User: The target is a peptidylprolyl isomerase whose site combines aromatic and aliphatic side chains with polar loop backbone. How can an antibody Fv cover the greasy surface while satisfying those polar groups?

Target: MRESKRSNQSEEKNQERVELRNPRKSSSNQGQRGRTFPKKGQTCVVHYTGMLQNGKKFDSSRDRNKPFKFRIGKQEVIKGFEEGAAQMSLGQRAKLTCTPDVAYGATGHPGVIPPNATLIFDVELLNLE

Starting Fv: VH: QVQLQESGPGLVKPSETLSLTCTVSGFPLSQYPGHWVRQAPGKGLEWLGVILFPNFTFYNTPFTSRLTISVDTSKNQFSLKLSSVTAADTAVYYCARLSGSYLDHWGQGTLVTVSS VL: EIVLTQSPDFQSVTPKEKVTITCRASQSVSNKLHWYQQKPDQSPKLLIKHASTLESGIPSRFSGSGSGTDFTLTINSLEAEDAATYYCQQGYSKYLTFGQGTKLEIK

Structure prediction before any mutation:
Amino acid sequence: MRESKRSNQSEEKNQERVELRNPRKSSSNQGQRGRTFPKKGQTCVVHYTGMLQNGKKFDSSRDRNKPFKFRIGKQEVIKGFEEGAAQMSLGQRAKLTCTPDVAYGATGHPGVIPPNATLIFDVELLNLE
Amino acid sequence: QVQLQESGPGLVKPSETLSLTCTVSGFPLSQYPGHWVRQAPGKGLEWLGVILFPNFTFYNTPFTSRLTISVDTSKNQFSLKLSSVTAADTAVYYCARLSGSYLDHWGQGTLVTVSS
Amino acid sequence: EIVLTQSPDFQSVTPKEKVTITCRASQSVSNKLHWYQQKPDQSPKLLIKHASTLESGIPSRFSGSGSGTDFTLTINSLEAEDAATYYCQQGYSKYLTFGQGTKLEIK
């Protein structure tokens, strides 16, 4: 999978804590009217892979072969994942870089997520319901 | 005000599934992992497992084949299912919140008795 | 897999005395060792975090020390209300473990 730079309008003031990068870009669709973005309360259906900054995987819906669903805007996921997903269009695949303040902060999780860890999620927005 | 409260049936028959819910308030479950701990009568504390967002779970080794922990953050709830229970599973069950590496808030606990 | 062994299992103590409870870990847990108090029919209550940091609202007669594998909980000038079971817990591993507990009774 090859990415090209996606220029989703970065109008959110909170984006300094979440950096969105597209591993894959739909070039013809990105400039077209009618791209669909999540709205508060909608169910996002995604595949994701969560990694530490060194690339070590700690979780993946793809390993379970089952998409993950969550309602956007309802605090059902860590803040960085939600903020990043809200900037994705339907069908997009992107990497979300979440700084500690929008992930697990100074707490982390023993033996898995270090304190003050930046997390990387490879997320594909499969559907909005 | 951080609170956790266990709920569920207090009596479960052998070979059936023990099912409990922890309802939380005062913090988002998406940012504080939920843990289950149990205590058999007259015995010590036994950690059962944890759930992190979105379905990242770690279970204590003896329970890996029988234990399921799940979360519904829209209801501020996480749950425990323990299948194929025996009398050895009779215990007070606690839910608790991890902060860093320690459990800073605990539910009041609920006794589950496994008996025919 | 990190085993925590407390000593003693049980101690009958006189009010105003100094009480020492130990916790030994089967491998280093750095300072990720925490202490809880559990009174009869109550939930455990956090006393000390990171080996030596007193939790807010806990009386200053409680203190903790140690690092690595050897840890100590000290109650200076025991009060009758301190009759309880005490547990150490490590949070170094993704699998949390507790010591077997130390029951204190007041003479």

Advisor: The structures and binding effects discussed here, however plausible, are computed rather than measured. H: and L: mark the binder's heavy and light chains, each numbered sequentially; unprefixed residues are the target's. Each trial mutates the best design so far, called the reference.

User: H:Pro28 has no steady contact, H:Phe56 rests on Phe58, Asp59 and Val112, and L:Lys94 meets Val112. Does H:P28D/H:F56I/L:K94L reduce the binder's hold?

Advisor: Yes, the predicted hold falls sharply. No reliable pose emerges, so contacts cannot explain the loss.

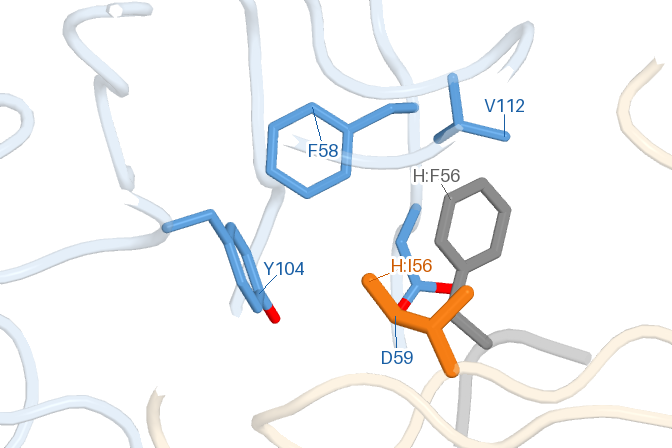
H:F56I is shown near target Phe58, Asp59 and Val112, with the old side chain gray, the new one orange and target residues blue. Only one of the repeated predictions is pictured each time, with dashes for its possible hydrogen bonds; the discussion ignores those that don't recur across predictions.

User: H:Pro54 sits against Tyr48 and Phe68. Does H:P54M tighten or loosen the modelled complex?

Advisor: Neither, appreciably, so the reference stays. Methionine keeps both contacts and reaches Val77 and Phe81. The cost of replacing rigid proline may offset the extra burial.

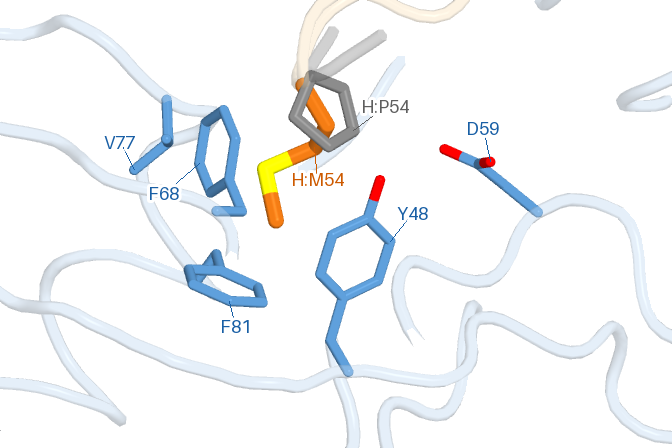
H:P54M is shown with target Tyr48, Phe68, Val77 and Phe81.

User: H:Leu52 lies against Tyr104 and His109, and L:Gly91 grazes Pro110. How would changing both along with H:Pro54, in H:L52Y/H:P54W/L:G91L, alter engagement?

Advisor: It weakens predicted engagement, leaving the pose uncertain. Three larger residues may crowd the site.

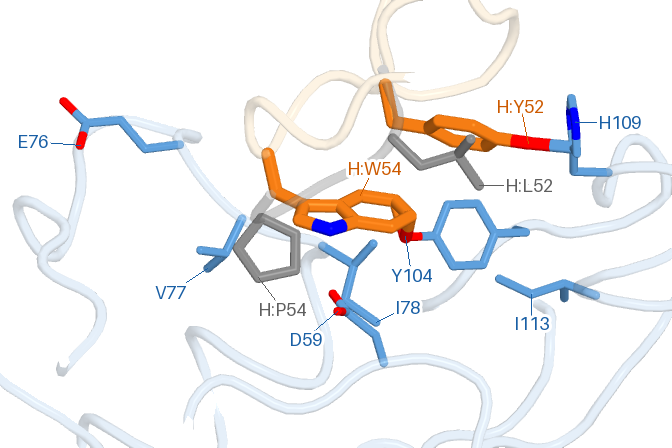
H:P54W and H:L52Y appear near target Val77, Tyr104 and His109.

User: H:Gly100, in CDR-H3, brushes Thr107 and Pro110. What's the likely effect of H:G100S?

Advisor: Likely a gain in binding, and this becomes the reference. Serine adds only a glancing contact with Ala106, which explains little. It may restrict a loop that glycine leaves flexible.

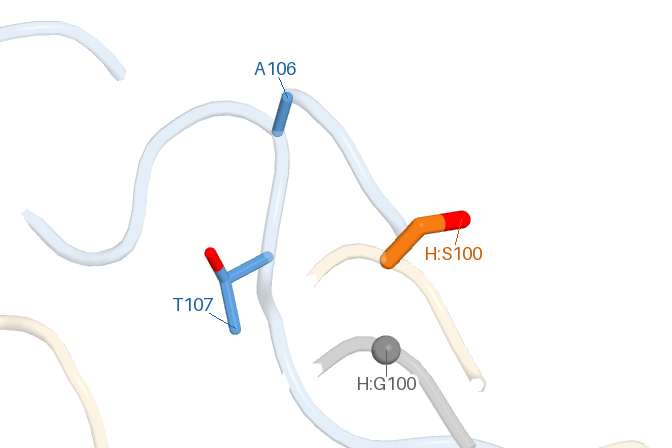
H:G100S is shown beside target Ala106 and Thr107.

User: L:Ser93 lightly touches Pro110. Does L:S93N damage the interface?

Advisor: Yes, binding likely suffers. Asparagine still only grazes Pro110, while H:Leu98 loses its packing there, suggesting that the larger amide disturbs neighbouring loops.

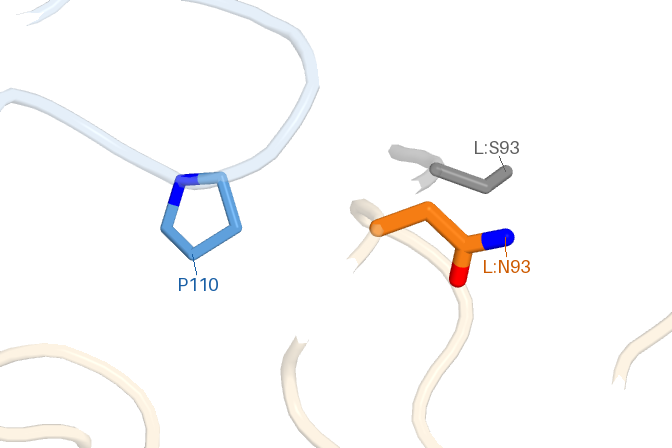
L:S93N is shown beside target Pro110.

User: H:Leu52 now leans on His109, while L:Leu54 and L:Ser56 lack steady contacts. Does H:L52V/L:L54Y/L:S56D reduce the hold?

Advisor: Yes, the predicted hold is reduced. Valine keeps His109 and the light-chain pair stays unengaged, but H:Phe53 loses Phe68 and H:Thr73 loses its hydrogen bond to the Glu76 backbone. Beta-branched valine might shift CDR-H2, though its effect is not isolated.

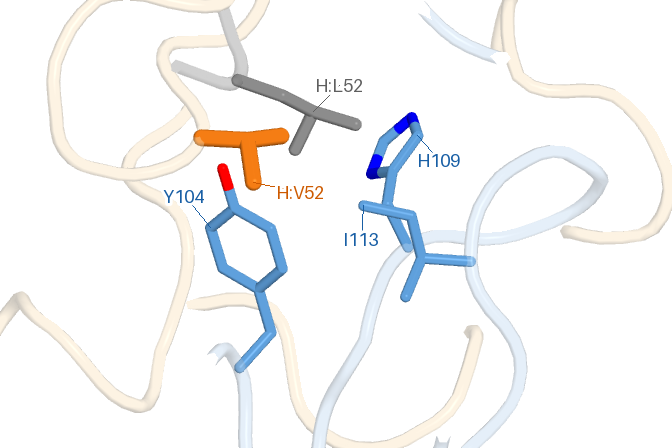
H:L52V appears with target Tyr104, His109 and Ile113.

User: H:Ser30 skims Gln75, Val77, Ile78 and Tyr104, and H:Gln31 hydrogen-bonds to the Ala103 backbone. With H:Phe56 also changing, does H:S30T/H:Q31M/H:F56L tighten or loosen the complex?

Advisor: Neither; modelled binding is about the same, and the reference stays. Threonine packs against Val77 and Ile78, methionine trades the hydrogen bond for contact with Tyr104, and leucine keeps Phe58 and Asp59 but loses Val112. Gains and losses may cancel.

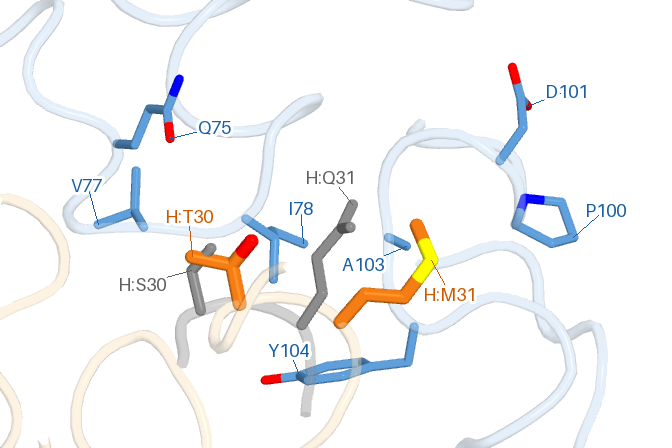
H:S30T and H:Q31M appear near target Val77, Ile78, Ala103 and Tyr104.

User: H:Val50 contacts His109, and L:Lys94 now hydrogen-bonds through its backbone to His109 and Pro110 while resting on Val112. How would H:V50I/L:S56N/L:K94V change engagement?

Advisor: Predicted engagement weakens greatly, with no dependable pose. Valine might distort that bonded backbone, or isoleucine might crowd His109.

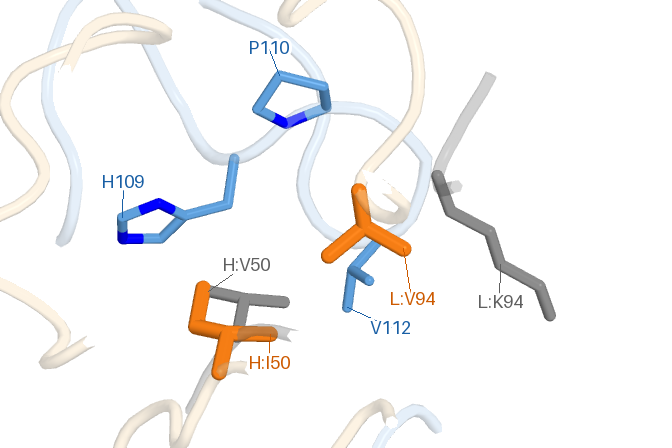
L:K94V and H:V50I appear with target His109, Pro110 and Val112.

User: Returning to H:Ser30, H:Gln31 with its Ala103 bond, and H:Phe56, what's the likely effect of H:S30T/H:Q31K/H:F56L?

Advisor: Likely a loss in binding. Lysine finds no steady partner, threonine only skims the target, leucine again lacks Val112, and H:Phe53 loses Phe68. Only H:31 differs from the earlier neutral combination, implicating lysine.

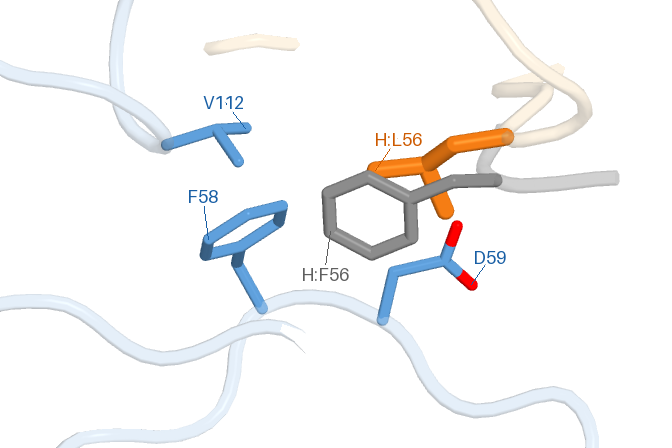
H:F56L is shown with target Phe58, Asp59 and Val112.

User: H:Phe53 nestles among Phe68, Val77, Ile78 and Phe81, its backbone hydrogen-bonded to Tyr104, and L:Leu96 grazes Pro110. Does H:F53L/L:L54Y/L:L96R damage the interface?

Advisor: Yes, binding likely suffers. H:Leu53 retains only Val77 and the hydrogen bond. Arginine brushes His109 and Pro110, and H:Ser101 replaces H:Leu98 against Pro110. Poorer pocket filling or the new charge could be responsible.

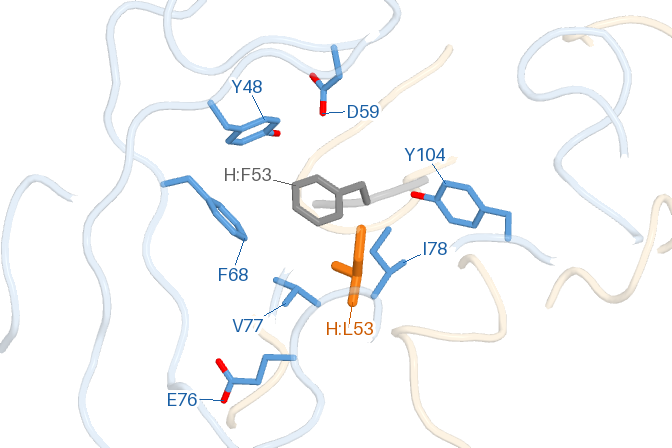
H:F53L appears among target Phe68, Val77, Ile78 and Tyr104.

User: H:Tyr102 has no steady contact, H:Phe56 covers Phe58, Asp59 and Val112, and L:Leu96 borders Pro110. Does H:F56L/H:Y102R/L:L96K reduce the hold?

Advisor: Yes, the predicted hold drops steeply, and no trustworthy pose remains. H:F56L is tolerated in another combination, so suspicion falls on the two added positive charges.

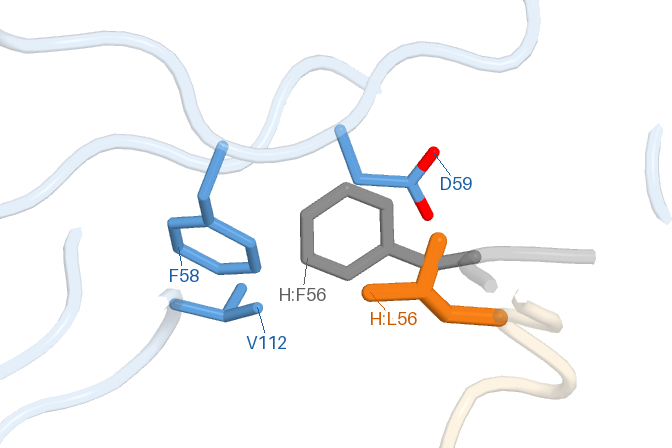
H:F56L appears beside target Phe58, Asp59 and Val112.

User: H:Leu98 presses against Pro110. Does H:L98G tighten or loosen the modelled complex?

Advisor: It loosens it. Glycine merely grazes Thr107, and new H:Ser30 contacts with Gln75 and Glu76 apparently cannot replace the nonpolar cover over proline's ring.

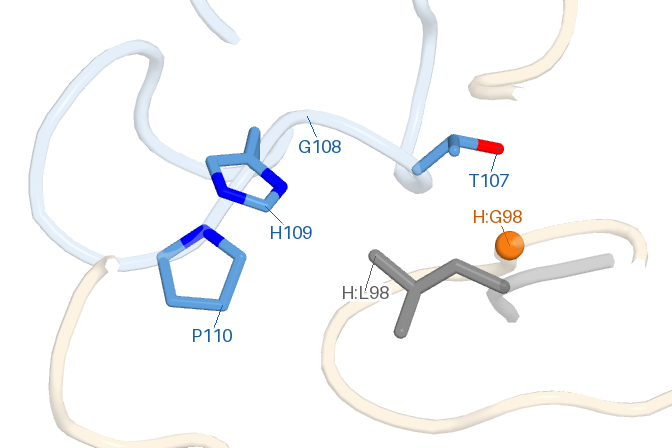
H:L98G is shown with target Thr107 and Pro110.

User: H:Leu52 rests on His109. How would H:L52D change engagement?

Advisor: It greatly weakens predicted engagement, and the pose is unresolved. Burying a carboxylate in leucine's place probably costs too much lost hydration.

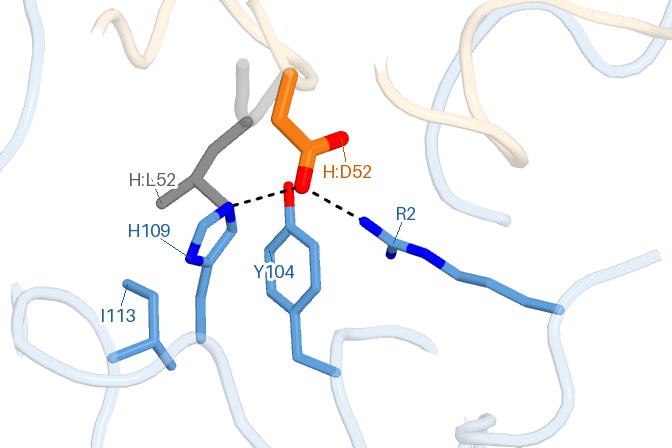
H:L52D appears near target Tyr104, His109 and Ile113.

User: H:Tyr32 brushes Thr107, H:Phe53 occupies the nonpolar pocket, and H:Phe56 lies along Phe58. What's the likely effect of H:Y32N/H:F53M/H:F56Y?

Advisor: Likely no real change, so the reference stays. Asparagine hydrogen-bonds to Thr107, and tyrosine keeps the old packing while bonding to the Phe58 backbone. Methionine retains Val77, Ile78 and the Tyr104 bond but gives up Phe68 and Phe81, perhaps cancelling those gains.

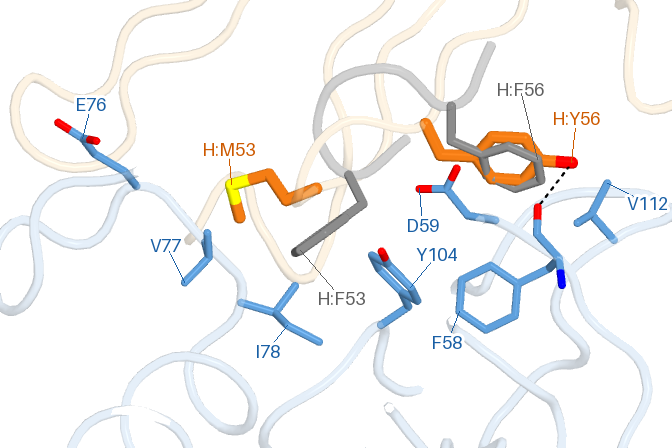
H:F53M and H:F56Y appear with target Phe58, Val77, Ile78 and Tyr104.

User: H:Gln31 bonds to the Ala103 backbone. Does H:Q31K alone damage the interface?

Advisor: Yes, binding likely suffers. Lysine loses that bond and only skims Tyr104, while H:Phe53 loses Phe81. Since methionine also forfeits the bond in a neutral trial, charge may be the greater problem.

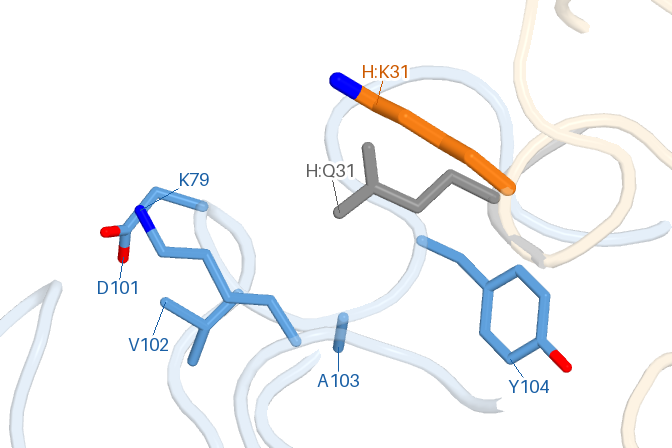
H:Q31K is shown near target Ala103 and Tyr104.

User: H:Phe53 fills the pocket, H:Ser100 grazes Ala106, Thr107 and Pro110, and L:Lys94 engages His109, Pro110 and Val112. Does H:F53L/H:S100L/L:K94M reduce the hold?

Advisor: Yes, the predicted hold is far weaker. Without a credible pose, the loss cannot be traced to any one mutation.

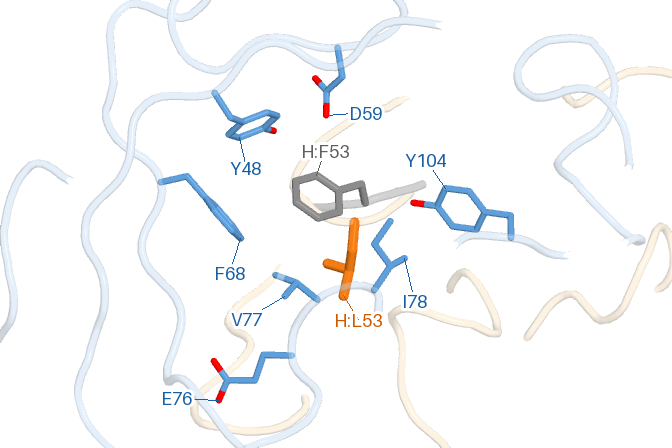
H:F53L is shown with target Phe68, Val77 and Ile78.

User: H:Phe53 contacts Phe68, Val77, Ile78 and Phe81, H:Pro54 now only Phe68, and H:Phe56 still Phe58, Asp59 and Val112. Does H:F53M/H:P54M/H:F56L tighten or loosen the modelled complex?

Advisor: It tightens it greatly and becomes the reference. H:Met54 spans Tyr48, Phe68, Val77, Ile78 and Phe81, H:Met53 keeps Val77, Ile78 and the Tyr104 bond, and H:Leu56 keeps Phe58 and Asp59. Elsewhere, H:Gln31 and H:Pro33 gain Thr107 and H:Leu52 regains Tyr104, while H:Thr73 releases Glu76. Each mutation appears earlier in a neutral trial, suggesting cooperation: a flexible H:Met53 may let H:Met54 settle against the aromatics.

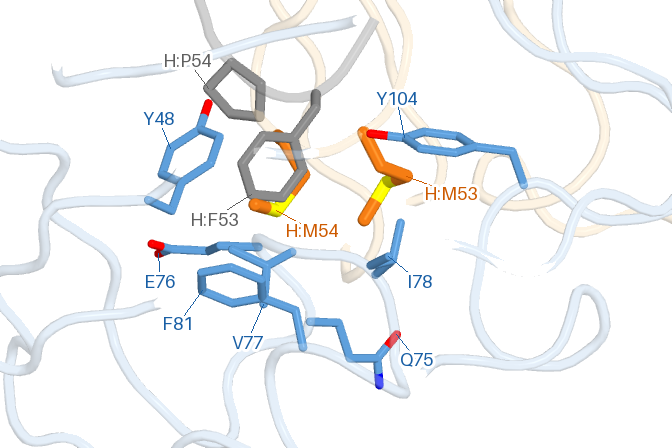
H:F53M and H:P54M appear among target Tyr48, Val77, Ile78 and Phe81.

User: Which design is best overall?

Advisor: The one carrying H:F53M/H:P54M/H:F56L/H:G100S, predicted to bind far better than the start.

Final Fv: VH: QVQLQESGPGLVKPSETLSLTCTVSGFPLSQYPGHWVRQAPGKGLEWLGVILMMNLTFYNTPFTSRLTISVDTSKNQFSLKLSSVTAADTAVYYCARLSSSYLDHWGQGTLVTVSS VL: EIVLTQSPDFQSVTPKEKVTITCRASQSVSNKLHWYQQKPDQSPKLLIKHASTLESGIPSRFSGSGSGTDFTLTINSLEAEDAATYYCQQGYSKYLTFGQGTKLEIK

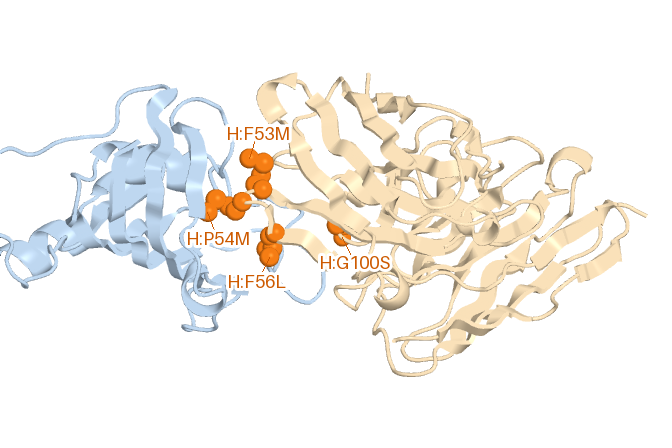
The final complex shows the target pale blue, the binder pale orange and the mutated side chains as orange spheres.

User: What does this target want from a binder?

Advisor: The predictions favor a nonpolar CDR-H2: paired methionines at H:53 and H:54 in the pocket, accompanied by leucine at H:56, with H:Val50, H:Leu52 and H:Phe58 around target His109. They also favor H:Leu98 over Pro110, serine over glycine at H:100, and backbone hydrogen bonds from H:31, H:53 and L:94 to the target loop running from Tyr104 to Pro110.

They disfavor aspartate at H:52, lysine at H:31, glycine at H:98 and asparagine at L:93. Leucine at H:53, positive charge at L:96 and replacing L:Lys94 also look risky, although that evidence comes only from combined mutations.